Design review: a minibinder against a bacterial CBS domain-containing protein

The binder covered a mostly helical surface of its target, a bacterial CBS domain-containing protein. One part of that surface was rich in alanine and leucine, and the adjoining part carried several arginines. The binder, 67 residues long, laid two helices across both.

Target sequence: MRATVAPIERFMSSVLVVIAPEQPLLEAARLMRLHSIRHLPVVQKGKLVGILSQRDVHLLETLDDVDPARVLVEEAMVRDLYTVEPDEPIDHVASQMAERRIGTAVVAHGPKLLGLFTTTDALRALAAYAIAGEVPGGDEAME

Starting binder sequence: MSEEEEEELEEIEEELYEFLEEFARLLRLFKSKKLSKEERRKYFMELIKKYKRIEYKREEFEKRLRQ

All structures and binding outcomes described here were computed, and none is an experimental finding. Each mutant was made from the working design, meaning the best binder up to that point.

The first mutant combined Leu20→Glu and Lys31→Asp in the binder's first helix. Leu20 had rested against target Met97 and Thr119, and Lys31 against target Val5. Relative to the working design, the mutant was predicted to bind far worse. It could not be placed reliably on the target. Burying a carboxylate at position 20 may have been costly, though Asp31 could also have been repelled by target Asp91.

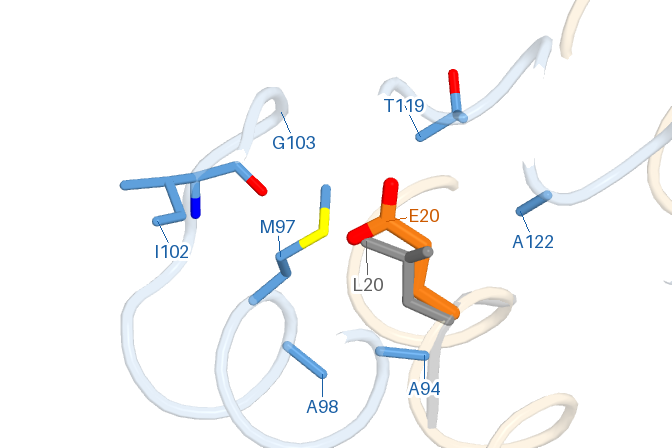
Leu20→Glu laid onto the earlier pose near target Met97 and Thr119, with the old side chain gray, the new one orange and target residues blue. In every panel, a dashed line is a polar contact in that particular model; the discussion ignores those that don't recur across predictions.

Phe44→Met and Glu62→Asp changed the second helix, where Phe44 touched target Leu126, Tyr129 and Ala130, and Glu62 formed a salt bridge with target Arg38. The pair can be thought of as neutral for predicted binding, and was not kept. Met44 still reached Leu126 and Tyr129, plausibly doing the same nonpolar job, while the shorter Asp62 lost the bridge.

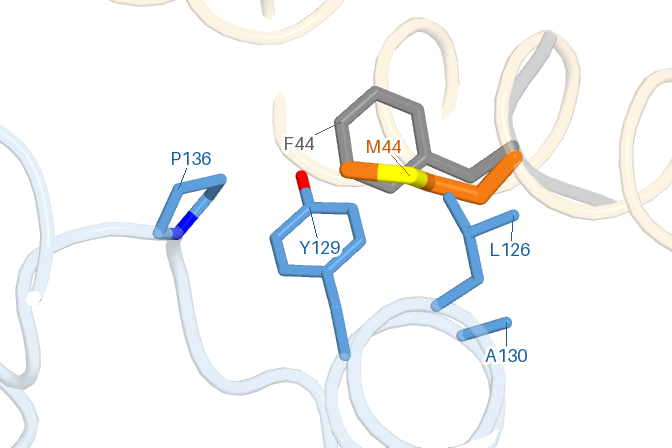
Phe44→Met beside target Leu126, Tyr129 and Ala130.

Ala24→Gly removed a methyl group lying against target Asp91, Ala94 and Ser95, and Glu55→Met replaced another partner of target Arg38. The result was likely on par with the working design, which stayed. Both new residues only grazed the target. Added contacts from binder Phe30 to target Gly133 and Glu134 may have compensated.

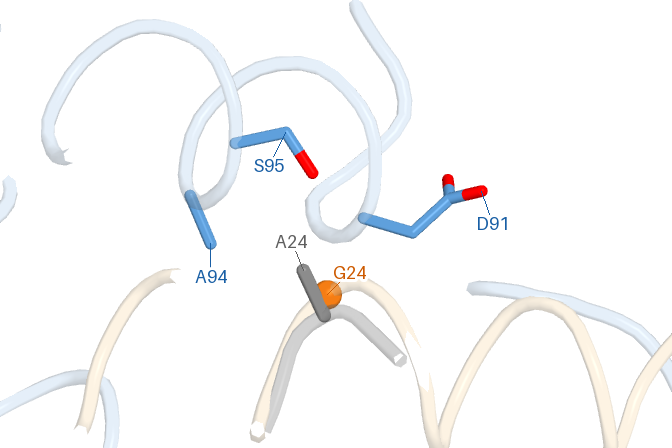
Ala24→Gly beside target Asp91, Ala94 and Ser95.

Glu10→Ile and Phe30→Leu altered a salt bridge to target Arg55 and a contact with target Tyr129, respectively. Against the working design, predicted binding was about the same, and neither mutation was retained. Ile10 scarcely reached Arg55, while Leu30 stayed on Tyr129, suggesting that neither that bridge nor that ring was essential.

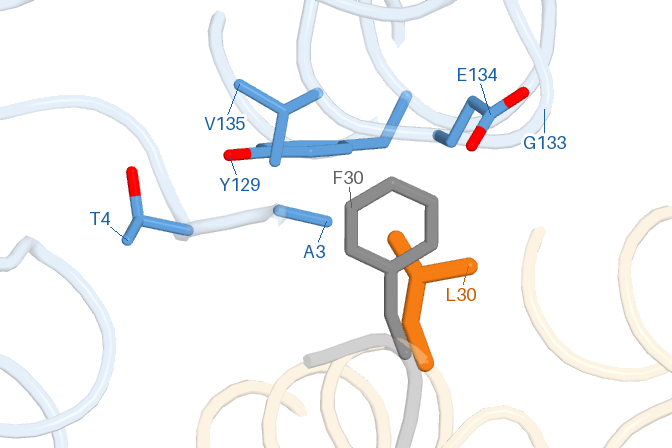
Phe30→Leu near target Ala3, Tyr129 and Gly133.

Met1→Val came with Tyr17→Gln. The binder's terminal Met1 lay on target His58, Leu59 and Thr62, while Tyr17 packed against target Arg101 and Ile102 and hydrogen-bonded to the Arg101 backbone. This amounted to a large downgrade in predicted binding. Val1 kept only Thr62, and Gln17 touched Arg101 but bonded to the Ile102 backbone instead. A hydrogen bond may have been no substitute for the ring's packing.

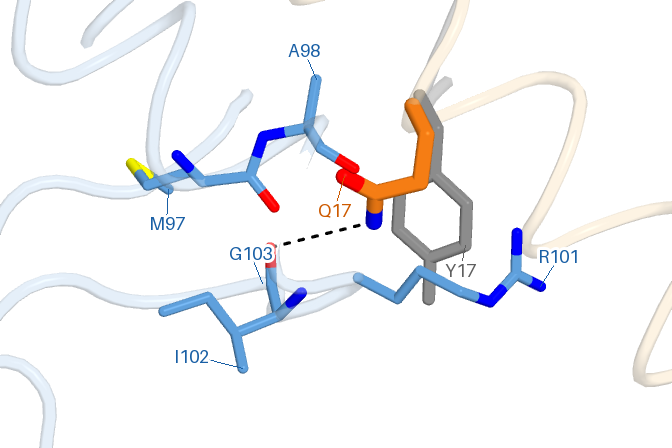
Tyr17→Gln beside target Arg101 and Ile102.

Leu16→Glu and Tyr51→Ile changed residues that met target Thr119 from different helices. Tyr51 hydrogen-bonded to target Thr119 and Thr120 and also leaned on Leu123. The prediction was a better binder, and this mutant became the working design. Glu16 hardly touched Thr119, while Ile51 packed against Thr119 and Leu123 without the hydrogen bonds. Binder Phe19 now reached Thr119, and binder Lys52 reached Leu123. The smaller isoleucine perhaps let the helices settle more snugly, but neither mutation was tested alone.

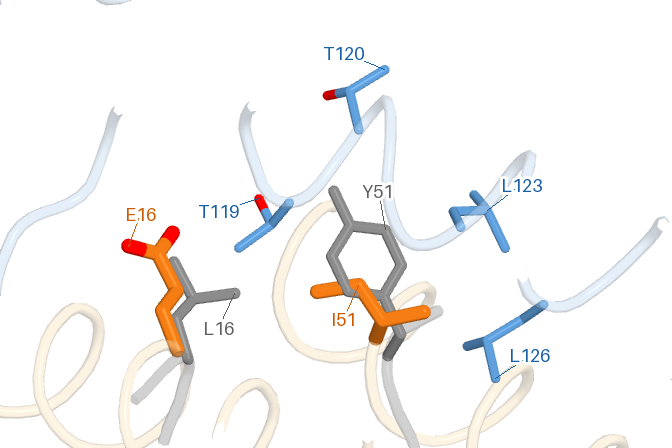
Tyr51→Ile and Leu16→Glu near target Thr119, Thr120 and Leu123.

Met1→Val returned alongside Leu20→Ser. Met1 now touched target Leu59 and Thr62, and Leu20 sat among target Met97, Ala98 and Thr119. Relative to the new working design, the mutant was expected to bind far worse. Val1 held its contacts and added backbone hydrogen bonding to Thr62, whereas Ser20 kept only Ala98. Lost nonpolar bulk at position 20 was therefore the likelier cause.

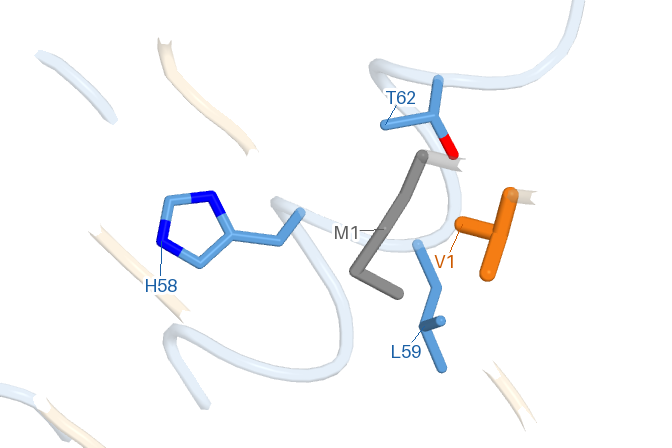
Met1→Val beside target His58, Leu59 and Thr62.

Phe23→Tyr added a hydroxyl to a ring set among target Ala94, Ala122, Ala125 and Leu126, and Lys52→Arg changed a neighbor of target Leu123. Together they counted as a large downgrade to modelled binding. The binder shifted, leaving Tyr23 against target Ile90, Ala94 and Leu126 and Arg52 almost clear of Leu123. The enlarged ring may have fitted poorly in its original seat.

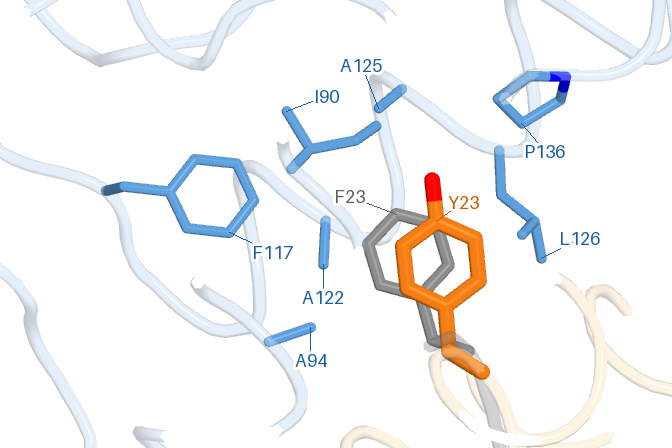
Phe23→Tyr among target Ile90, Ala94, Ala122 and Leu126.

Tyr17→Leu replaced the ring on target Arg101 and Ile102, while Arg58→Gln removed a positive charge close to target Arg38. This was likely a poorer binder than the working design. Gln58 gained a hydrogen bond to Arg38, but Leu17 lost both Ile102 and the backbone bond to Arg101. Those losses apparently outweighed any relief from charge repulsion.

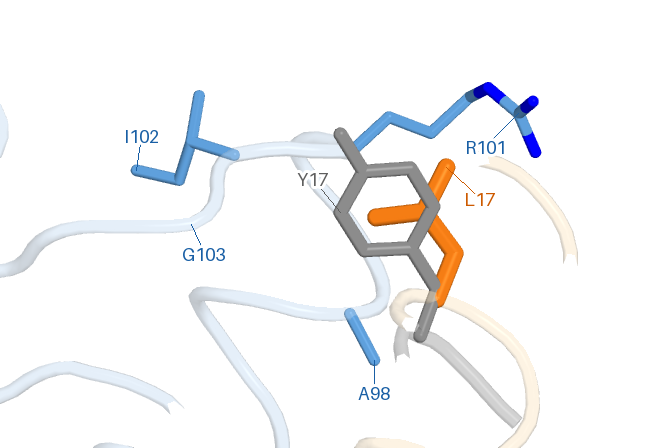
Tyr17→Leu near target Ala98, Arg101 and Ile102.

Glu55→Phe and Leu65→Phe put rings on the second helix. Glu55 had paired with target Arg38 and hydrogen-bonded to target Thr119, and Leu65 had touched target His58. Compared with the working design, predicted binding was worse. Phe55 lay on target Thr119 and Leu123, while Phe65 left His58 and merely brushed target Arg33. The new packing seemingly did not repay what was given up.

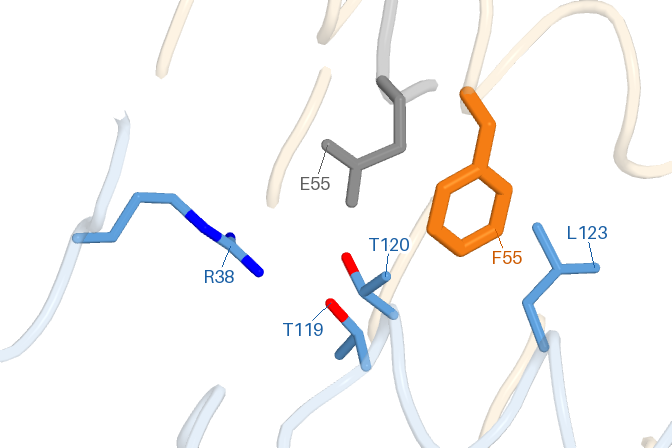
Glu55→Phe near target Arg38, Thr119 and Leu123.

Tyr17→His, at the contact with target Arg101 and Ile102, was paired with Leu27→Gln, where the leucine nestled among target Val5, Ile90, Asp91 and Tyr129. The pair represented a large downgrade in computed binding. No dependable pose emerged, so contacts could not explain it. A smaller ring at 17 and a polar amide in largely nonpolar surroundings at 27 were both plausible causes.

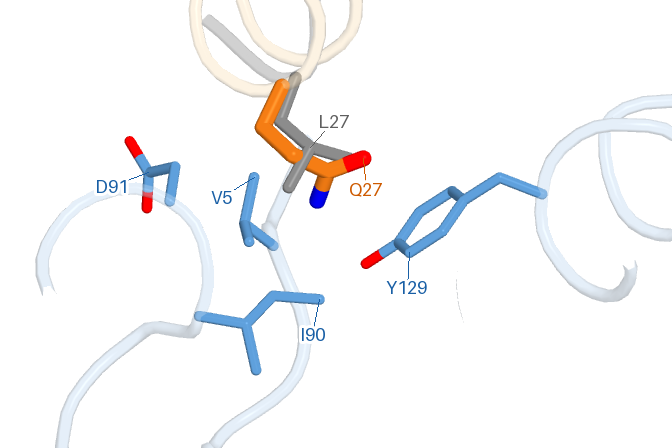
Leu27→Gln laid onto the earlier pose among target Val5, Ile90, Asp91 and Tyr129.

Glu13→Arg reversed a charge paired with target Arg55, and Phe23→Gln removed the ring from target Ala94, Ala122, Ala125 and Leu126. The mutant was predicted to be on par with the working design and was not adopted. The binder moved, with Gln23 keeping only Ala122 and Arg13 skimming target Leu59. Binder Glu16 took over the bridge to Arg55, which may have helped, but the contacts did not fully explain this tolerance.

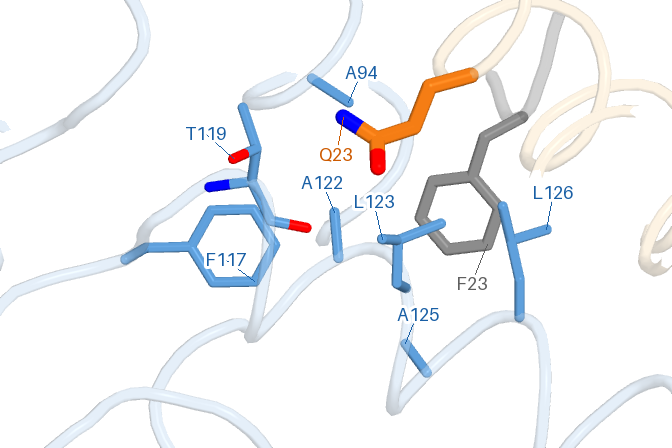
Phe23→Gln near target Ala94, Ala122 and Leu126.

Arg40→Lys and Ile48→Leu changed second-helix residues, the former touching target Gly133 and the latter target Leu123 and Leu126. Relative to the working design, the mutant was modelled as binding worse. Lys40 made only glancing contact with target Val135, and Leu48 traded Leu123 for target Ala127. Binder Phe30 also left target Tyr129, suggesting that even modest changes of shape could disturb packing elsewhere.

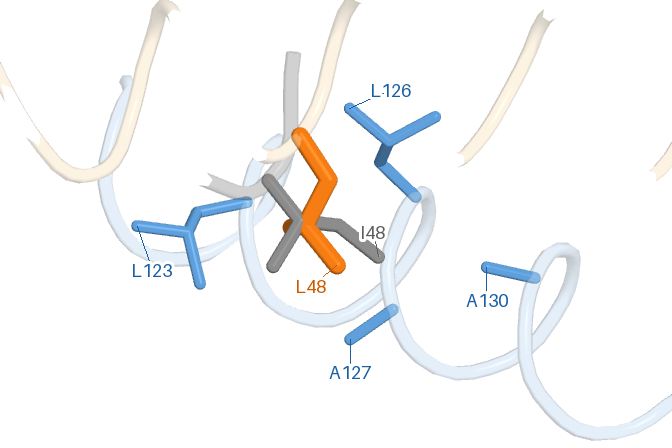
Ile48→Leu beside target Leu123, Leu126 and Ala127.

Phe23→Ile and Arg40→His revisited the ring in the target's alanine-rich patch and the contact with target Gly133. They were best read as a large downgrade to predicted binding. Ile23 touched target Ala122 and Leu123, having left Ala94, Ala125 and Leu126, while His40 hydrogen-bonded to the backbone of target Ala130. The branched isoleucine may have fitted badly, since ring loss had been tolerated in the glutamine mutant.

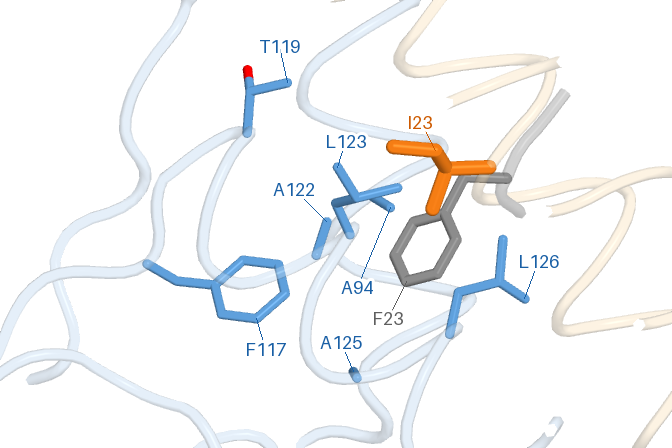
Phe23→Ile near target Ala122, Leu123 and Leu126.

Leu27→Phe enlarged the residue facing target Val5, Ile90, Asp91 and Tyr129, and Lys33→Gly removed a loop side chain that touched target Ala3. This was predicted to be a better binder, and it became the working design. Phe27 kept the same partners, Gly33 had no lasting target contact, and binder Phe23 gained Ile90. The ring may have filled the site more fully, or glycine may have eased the turn between the helices.

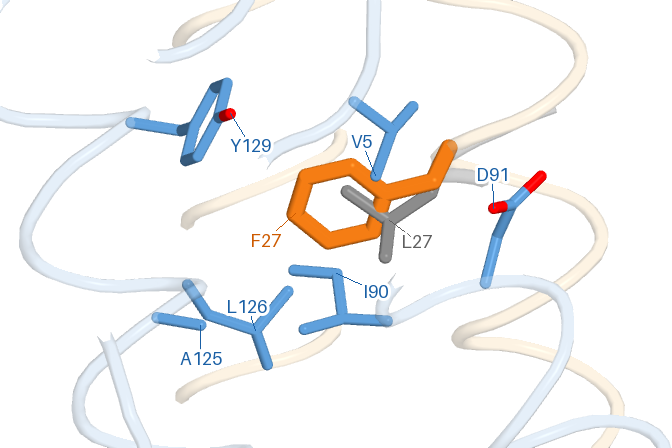
Leu27→Phe among target Val5, Ile90, Asp91 and Tyr129.

Tyr17→Arg and Ala24→Gly changed the ring on target Arg101 and Ile102 and the methyl on target Ala94 and Ser95. Relative to the working design, predicted binding was far worse. Arg17 touched target Ala98 and Arg101 but lost the backbone bond and brought like charges together, while Gly24 made little contact. Position 17 was the likelier cause, as Gly24 had appeared earlier in a neutral mutant.

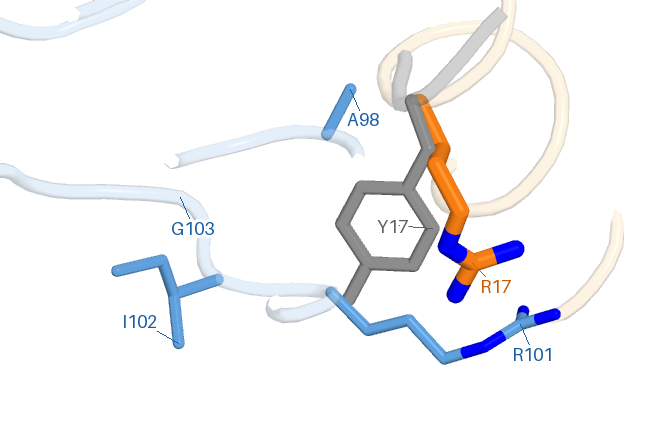
Tyr17→Arg near target Ala98, Arg101 and Ile102.

The best design overall carried Leu16→Glu, Leu27→Phe, Lys33→Gly and Tyr51→Ile. It was predicted to bind better than the starting binder, with a confidently modelled interface.

Final binder sequence: MSEEEEEELEEIEEEEYEFLEEFARLFRLFKSGKLSKEERRKYFMELIKKIKRIEYKREEFEKRLRQ

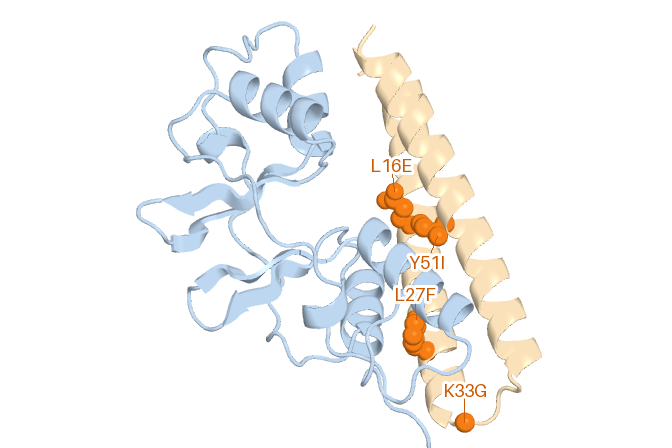
The final complex, with the target pale blue, the binder pale orange and side chains that differ from the start as orange spheres.

The predictions favored a nonpolar binder face built on Leu20 against target Met97 and Ala98, Phe23 among the target's alanines, and Phe27 against target Val5, Ile90 and Tyr129, supported by binder Ile48 and Ile51 on target Leu123. The gains with Phe27 and Ile51 were shared with Gly33 and Glu16, respectively. Binder position 17 did best with tyrosine, which combined ring packing with a hydrogen bond to the target backbone, and every mutant replacing it fared worse. Binder glutamates complemented target Arg38, Arg55 and Arg101, although several individual bridges appeared dispensable, and positions 30 and 44 accepted other nonpolar side chains.

Because the mutations came in pairs, the cautions remained inferences. The predictions argued against polar residues at binder positions 20 and 27, positive charge at 17, tyrosine or isoleucine at 23, phenylalanines at 55 and 65 together, and lysine at 40 combined with leucine at 48.